Engineer: The target is a peptide-methionine (R)-S-oxide reductase from Pseudomonadota: MALAQKIEKLVLSDKEWRMKLTEKQFKILRKEGTEKPWSSPLNDEKREGVYHCAGCDLALFTSEMKYDSGTGWPSFYTHIEDALETKLDFKLIVPRTEYHCARCGGHQGHVFKDGPEPTGQRWCNNGEALRFVPHEKG

The starting binder is a nanobody, numbered sequentially along its chain: QVQLVESGGGLVQPRGSLRLSCAASGFTYETGLWSWYRQAPGKEREMVSTINIGINYTNYSDSVKGRFTISRDNAKNTVYLHMNSLKPEDTAVYYCNAFSGGMFPWGQGTQVTVSS

Where does it sit?

Analyst: Against a partly helical stretch of the target, from Glu16 to Thr22, and the loops nearby. The binder's Tyr57 and Asn59, in CDR2, hydrogen-bond to that stretch's backbone, while its Phe99, in CDR3, rests on target Leu10 and Arg103. Every structure and binding effect here comes from computation, not experiment.

Engineer: What happens with phenylalanine in place of Leu33, in CDR1, and arginine in place of Tyr57?

Analyst: Predicted binding is much stronger, and this becomes the working design. Leu33 only grazes the target, whereas phenylalanine packs against target Lys20. Tyr57 bonds to the backbone of target Leu21; arginine, long and rich in hydrogen-bond donors, also reaches that of Met19 and Lys20. Either substitution could be responsible.

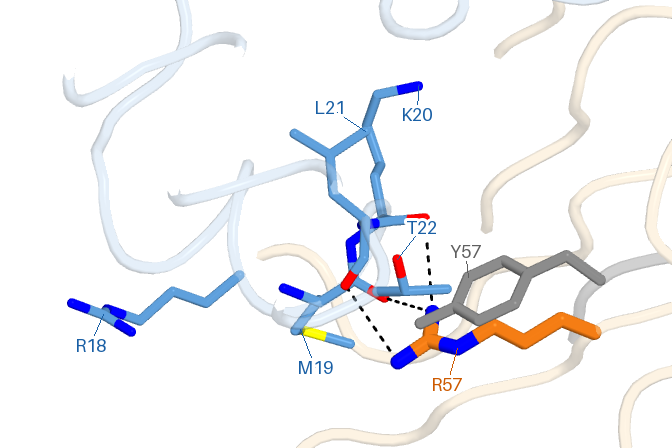
Arginine in place of Tyr57 beside target Arg18 to Thr22, with the old side chain gray, the new one orange and target residues blue. Only one of the repeated predictions is pictured each time, with dashes for its possible hydrogen bonds; some don't hold up in repeat predictions, and the text doesn't count them.

Engineer: And tyrosine in place of Phe33, with lysine in place of Gly101 in CDR3?

Analyst: That mutant ranks far lower. Tyrosine adds a bond to the backbone of target Ala54, but position 101 switches its backbone bond from target Arg103 to Asp57. The binder's Thr31 and Ser100 lose their bonds to that aspartate, which may outweigh the gain.

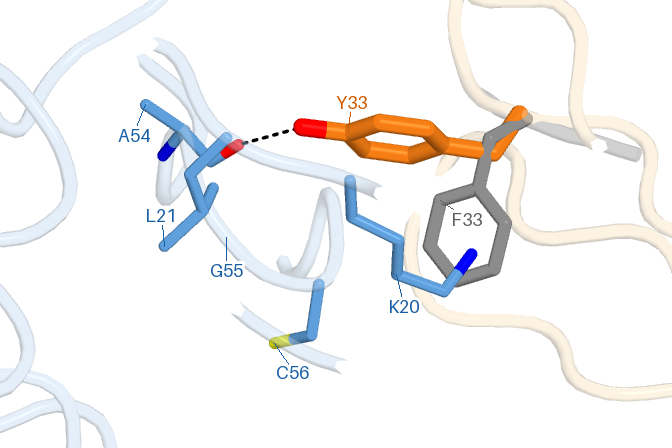
Tyrosine in place of Phe33, near target Lys20 and Ala54.

Engineer: What about tyrosine in place of Gly32, in CDR1, and threonine in place of Arg57?

Analyst: Predicted affinity decreases sharply. Tyrosine gains packing on target Arg131 but gives up glycine's backbone bond to target Asp57. Threonine, probably too short, makes none of arginine's backbone bonds, and the binder shifts.

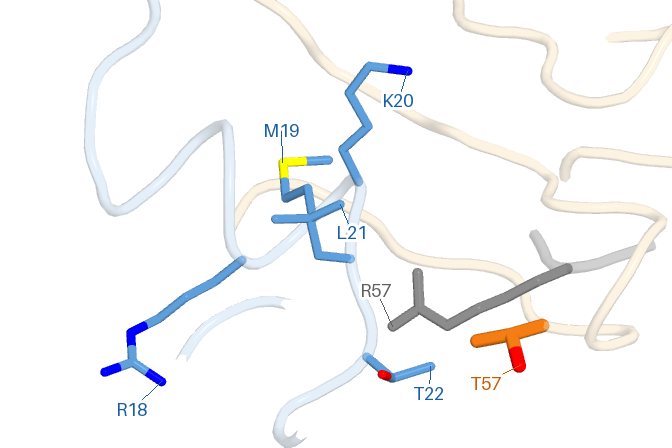
Threonine in place of Arg57, beside target Met19 to Leu21.

Engineer: Suppose we put glycine in place of Phe99 and alanine in place of Gly101?

Analyst: The pair is predicted to be very harmful. Removing the ring forfeits packing on target Leu10, and the backbone bond from position 101 to target Arg103 goes too. Both new residues merely brush target Asp57, offering little in return.

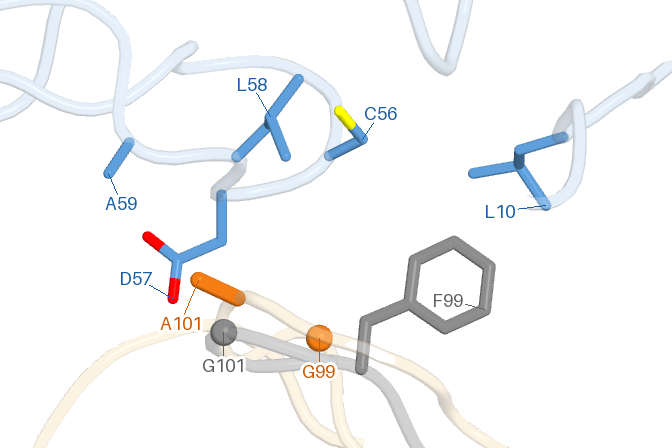
Glycine in place of Phe99 and alanine in place of Gly101, with target Leu10 and Asp57.

Engineer: Proline in place of Asn59, and asparagine in place of Gly101?

Analyst: This ranks far below the working design. Proline still packs on target Met19 but has no donor to bond to its backbone. Asn101 loses glycine's bond to target Arg103, so both positions give something up.

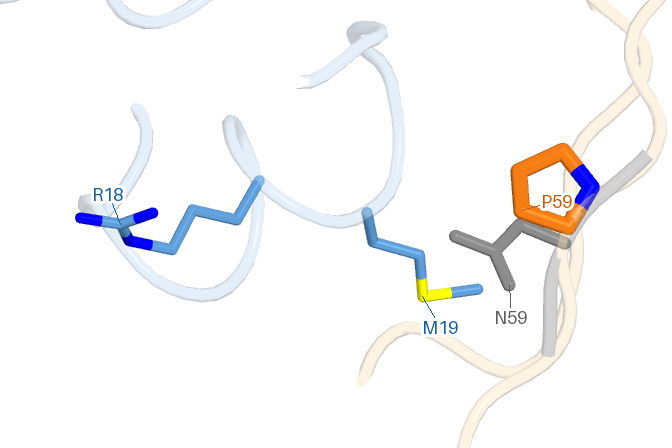
Proline in place of Asn59, beside target Arg18 and Met19.

Engineer: How about glutamate in place of Phe99 and serine in place of Gly101?

Analyst: Predicted affinity increases, and both substitutions enter the working design. Glutamate trades packing on target Leu10 for a salt bridge with target Lys20, while serine's backbone bonds to target Asp57 instead of Arg103. The binder's Asn52 also gains a bond to the lysine's backbone. Charge pairing is a plausible cause, though it isn't isolated.

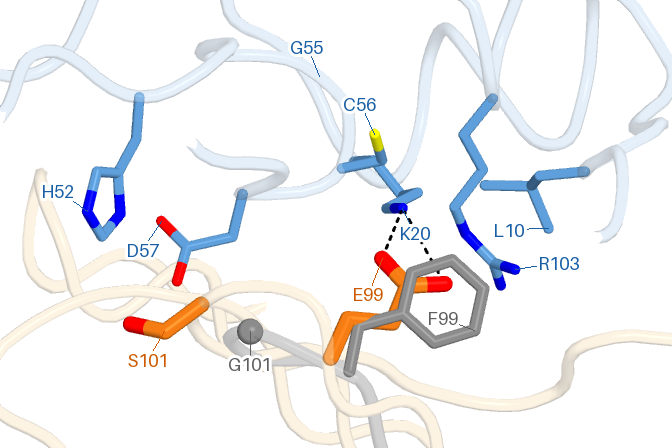
Glutamate in place of Phe99 and serine in place of Gly101, with target Lys20, Asp57 and Arg103.

Engineer: From there, valine in place of Phe33 and glycine in place of Ser100?

Analyst: Predicted binding is weaker. The phenyl ring now lies against target Lys20 and the Ala54 to Cys56 loop, a space valine seems too small to fill. Glycine gains a backbone bond to target Asp57, but the binder shifts and its Thr31 leaves target Val133.

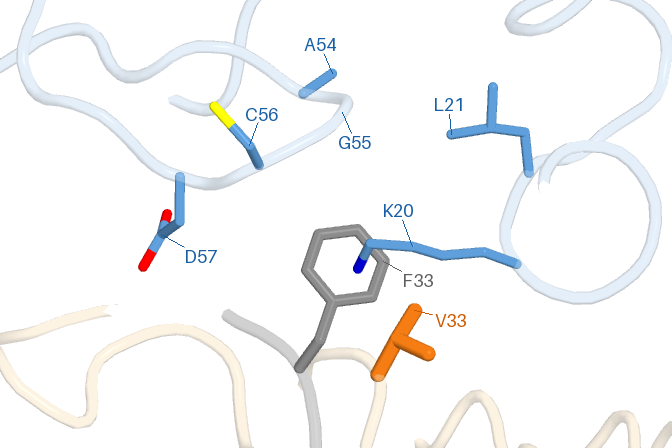
Valine in place of Phe33, near target Lys20 and Ala54 to Cys56.

Engineer: Within CDR1, what of isoleucine in place of Thr31 and asparagine in place of Gly32?

Analyst: The mutant ranks lower. Asparagine forms a hydrogen bond to target Asp57, which glycine only skims, but isoleucine fails to keep threonine's packing on target Val133. The neighboring Phe33 also comes off the target's Ala54 to Cys56 loop, perhaps the greater cost.

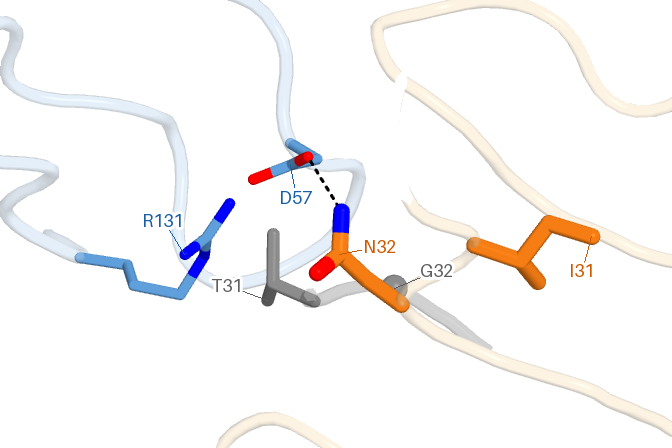
Isoleucine in place of Thr31 and asparagine in place of Gly32, near target Asp57 and Arg131, with the old binder laid onto the new pose.

Engineer: In CDR2, serine in place of Asn52 and tyrosine in place of Gly54?

Analyst: Together they are predicted to be harmful. The shorter serine loses asparagine's bond to the backbone of target Lys20. Tyrosine packs on target Arg131, which glycine hardly reaches, but the binder moves and its Thr31 and Phe33 lose packing.

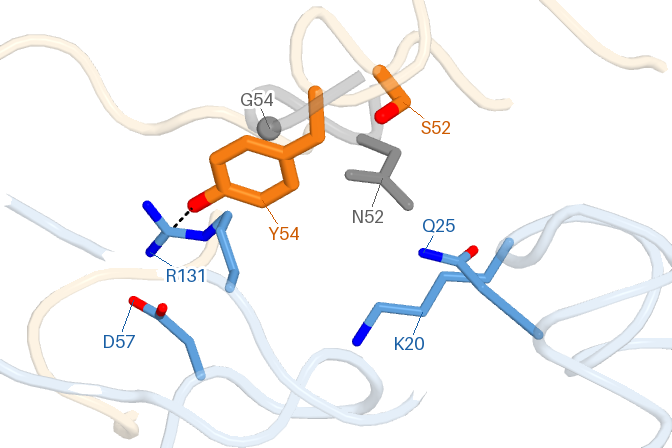
Serine in place of Asn52 and tyrosine in place of Gly54, with target Lys20 and Arg131.

Engineer: Tryptophan in place of Phe33, with leucine in place of Asn59?

Analyst: It ranks far lower, and no reliable binding arrangement emerges, so there are no new contacts to interpret. Tryptophan may be too bulky for phenylalanine's spot, and leucine's side chain cannot reproduce asparagine's bond to target Met19.

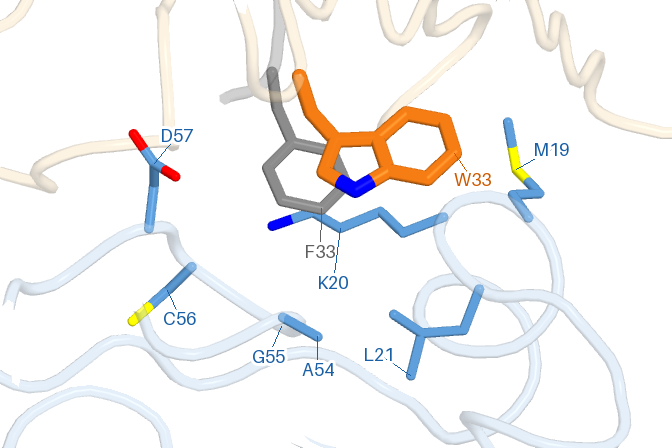
Tryptophan in place of Phe33, laid onto the earlier design's pose near target Lys20 and Ala54 to Cys56.

Engineer: And alanine in place of Asn59, with tyrosine in place of Ser100?

Analyst: Predicted affinity falls steeply. Alanine keeps the packing on target Met19 but loses the backbone bond, and the binder's Asn52 lets go of target Lys20. Tyrosine, like serine, scarcely meets target Asp57. A looser CDR2 may explain the drop.

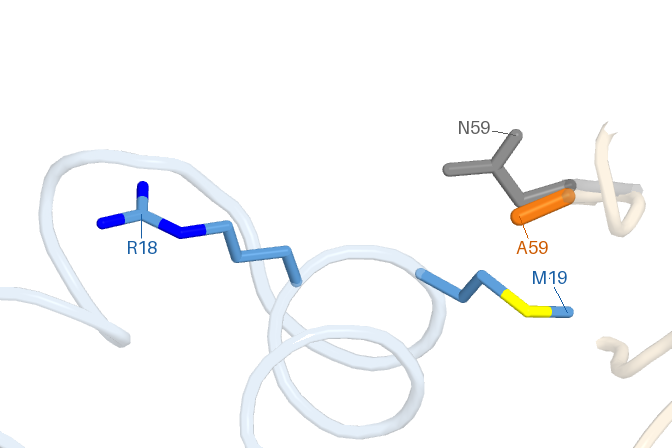
Alanine in place of Asn59, beside target Arg18 and Met19.

Engineer: What does tryptophan in place of Ile55, in CDR2, do alongside asparagine in place of Ser101?

Analyst: Predicted binding is much weaker. Tryptophan turns a glancing contact with target Arg131 into packing, and asparagine keeps the backbone bond to target Asp57. The cost may lie elsewhere: the binder's Phe33 loses target Ala54 and Cys56, and its framework Met47 loses target Leu12.

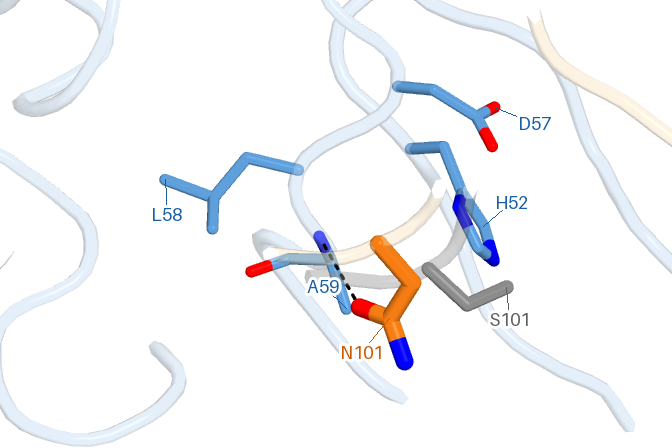
Asparagine in place of Ser101, near target His52 and Asp57.

Engineer: Threonine in place of Gly32, and lysine in place of Asn59?

Analyst: That ranks much lower. Threonine, like glycine, only brushes target Asp57. The longer lysine still packs on target Met19 but bonds to the backbone of Arg18 and Leu21 instead. The binder shifts, and its Thr31 and Phe33 lose packing, so the new bonds may come at the expense of fit.

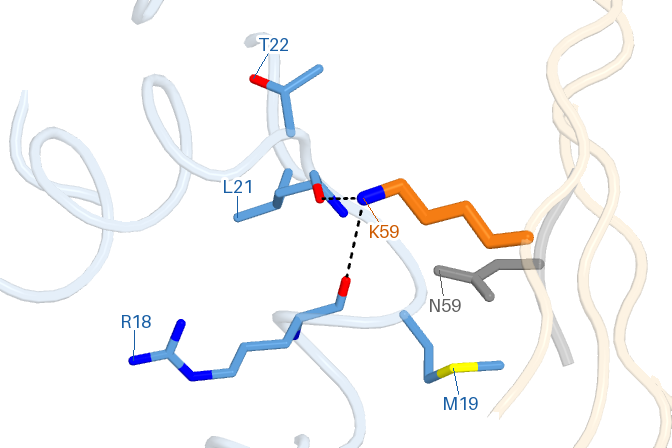
Lysine in place of Asn59, with target Arg18, Met19 and Leu21.

Engineer: What about isoleucine in place of Thr50, in CDR2, and leucine in place of Gly54?

Analyst: Predicted affinity decreases. Threonine packs on target Met19 and Lys20, while isoleucine keeps only the lysine. Leucine gains packing on target Arg131, but the binder's Met47 and Asn52 lose their contacts with target Lys20. The added bulk may disturb a close fit.

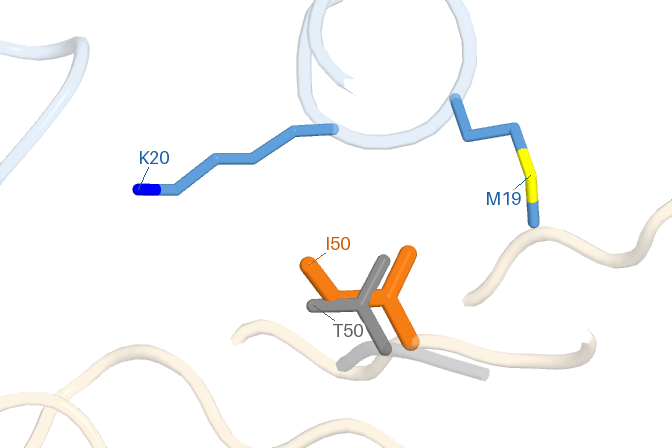
Isoleucine in place of Thr50, beside target Met19 and Lys20.

Engineer: Alanine in place of both Arg57 and Ser100?

Analyst: This is predicted to be very harmful. Arginine's bonds to the backbone of target Met19 and Leu21 vanish, while position 100 is marginal to target Asp57 before and after. That points to the lost arginine, without proving it.

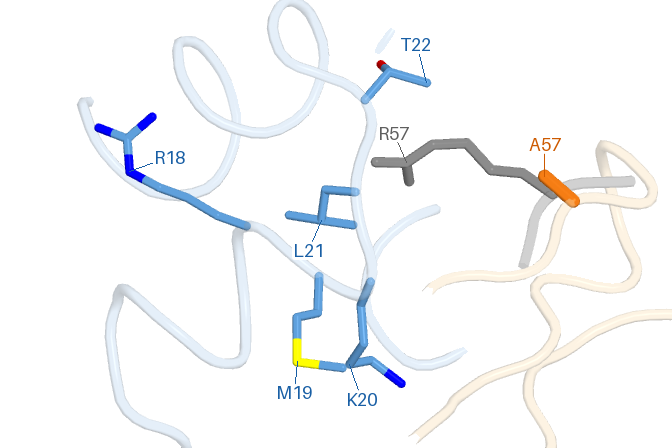
Alanine in place of Arg57, beside target Met19 to Leu21.

Engineer: In CDR3, valine in place of Gly102 and glutamate in place of Phe104?

Analyst: The mutant ranks far lower and has no dependable modelled position on the target. In the working design, Gly102 skims target Asp57 and Leu58, and Phe104 packs on target Arg103. Valine might restrict the loop, or the ring might be missed, but no contacts are available to decide.

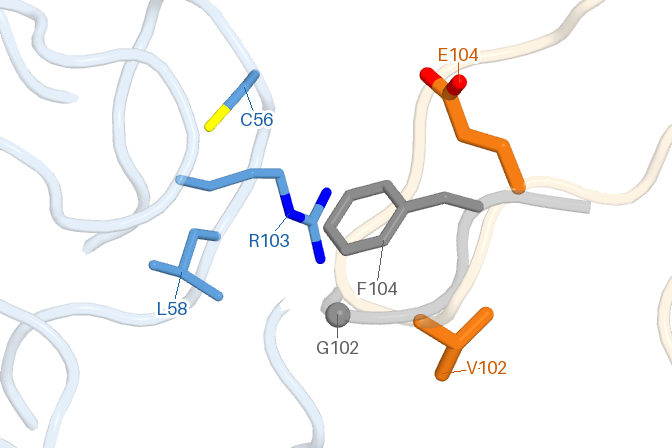
Valine in place of Gly102 and glutamate in place of Phe104, with target Leu58 and Arg103.

Engineer: And valine in place of Thr50, with tyrosine in place of Phe104?

Analyst: Predicted binding is stronger, and both are carried forward. Valine, close to threonine in shape but nonpolar, preserves the packing on target Met19 and Lys20. Tyrosine keeps a ring against target Arg103 and adds a bond to the backbone of target Cys56, presumably through its hydroxyl. Either could contribute.

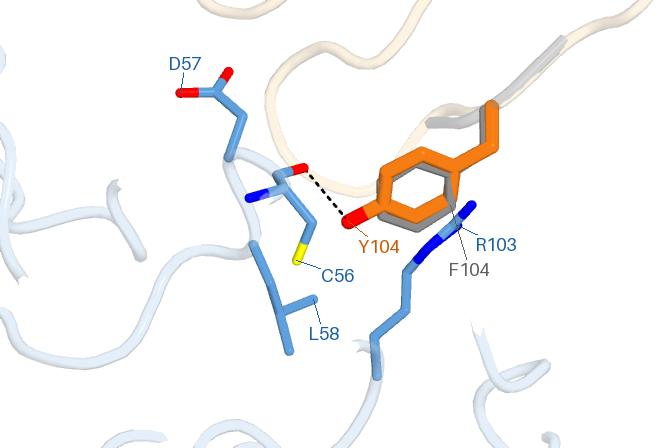
Tyrosine in place of Phe104, with target Cys56 and Arg103.

Engineer: Phenylalanine in place of Gly32, and aspartate in place of Ser100?

Analyst: Predicted affinity decreases greatly. Phenylalanine packs on target Arg131, but the binder's Thr31 loses target Asp57 and Val133, and its Phe33 loses target Cys56. Aspartate only grazes target Arg103, and might be repelled by target Asp57, which serine lies near.

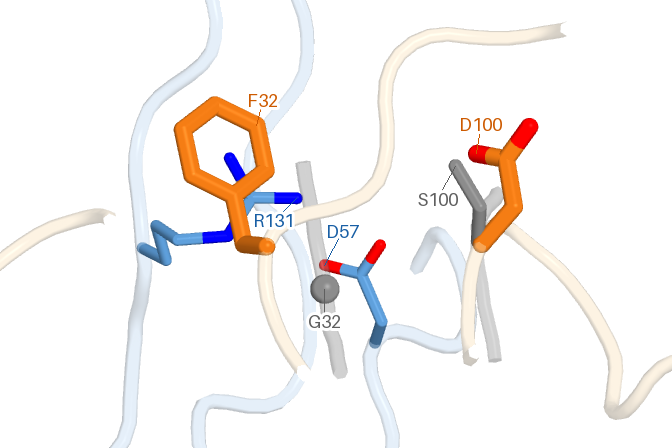
Phenylalanine in place of Gly32 and aspartate in place of Ser100, with target Asp57 and Arg131.

Engineer: Which design comes out best overall?

Analyst: The one carrying Phe33, Val50, Arg57, Glu99, Ser101 and Tyr104. It ranks far above the start, and its interface is predicted with confidence: QVQLVESGGGLVQPRGSLRLSCAASGFTYETGFWSWYRQAPGKEREMVSVINIGINRTNYSDSVKGRFTISRDNAKNTVYLHMNSLKPEDTAVYYCNAESSGMYPWGQGTQVTVSS

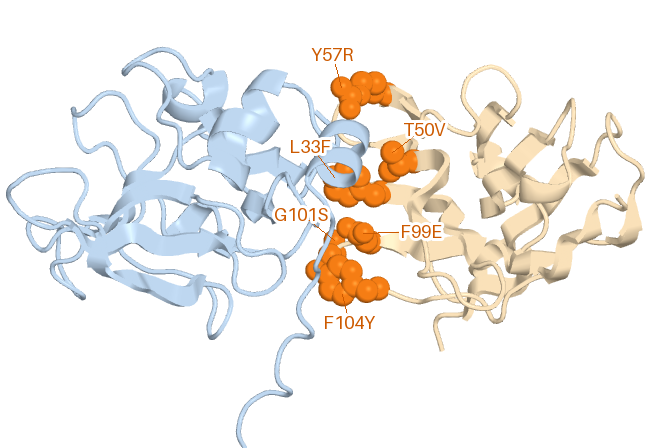
The final complex, with the target pale blue, the binder pale orange and the side chains that differ from the start as orange spheres.

Engineer: So what does this target want from a binder?

Analyst: The predictions favor hydrogen bonds to the target's backbone from Arg18 to Leu21, supplied by the binder's long Arg57 and the amides of Asn52 and Asn59. They favor surrounding target Met19 and Lys20 with the binder's nonpolar Met47, compact Val50 and Phe33 ring, while its Glu99 pairs with the lysine's charge. At the neighboring target loops, they favor binder Thr31 and the Ser101 backbone bonding to target Asp57, and binder Tyr104 bridging target Cys56 and Arg103.

They disfavor mutants that shorten binder Arg57, replace Asn59 or Gly32, or resize Phe33. Bulky residues reaching for target Arg131 also appear only in lower-ranked mutants, often as contacts elsewhere come loose. Since every substitution comes paired with another, these preferences are inferred for each position.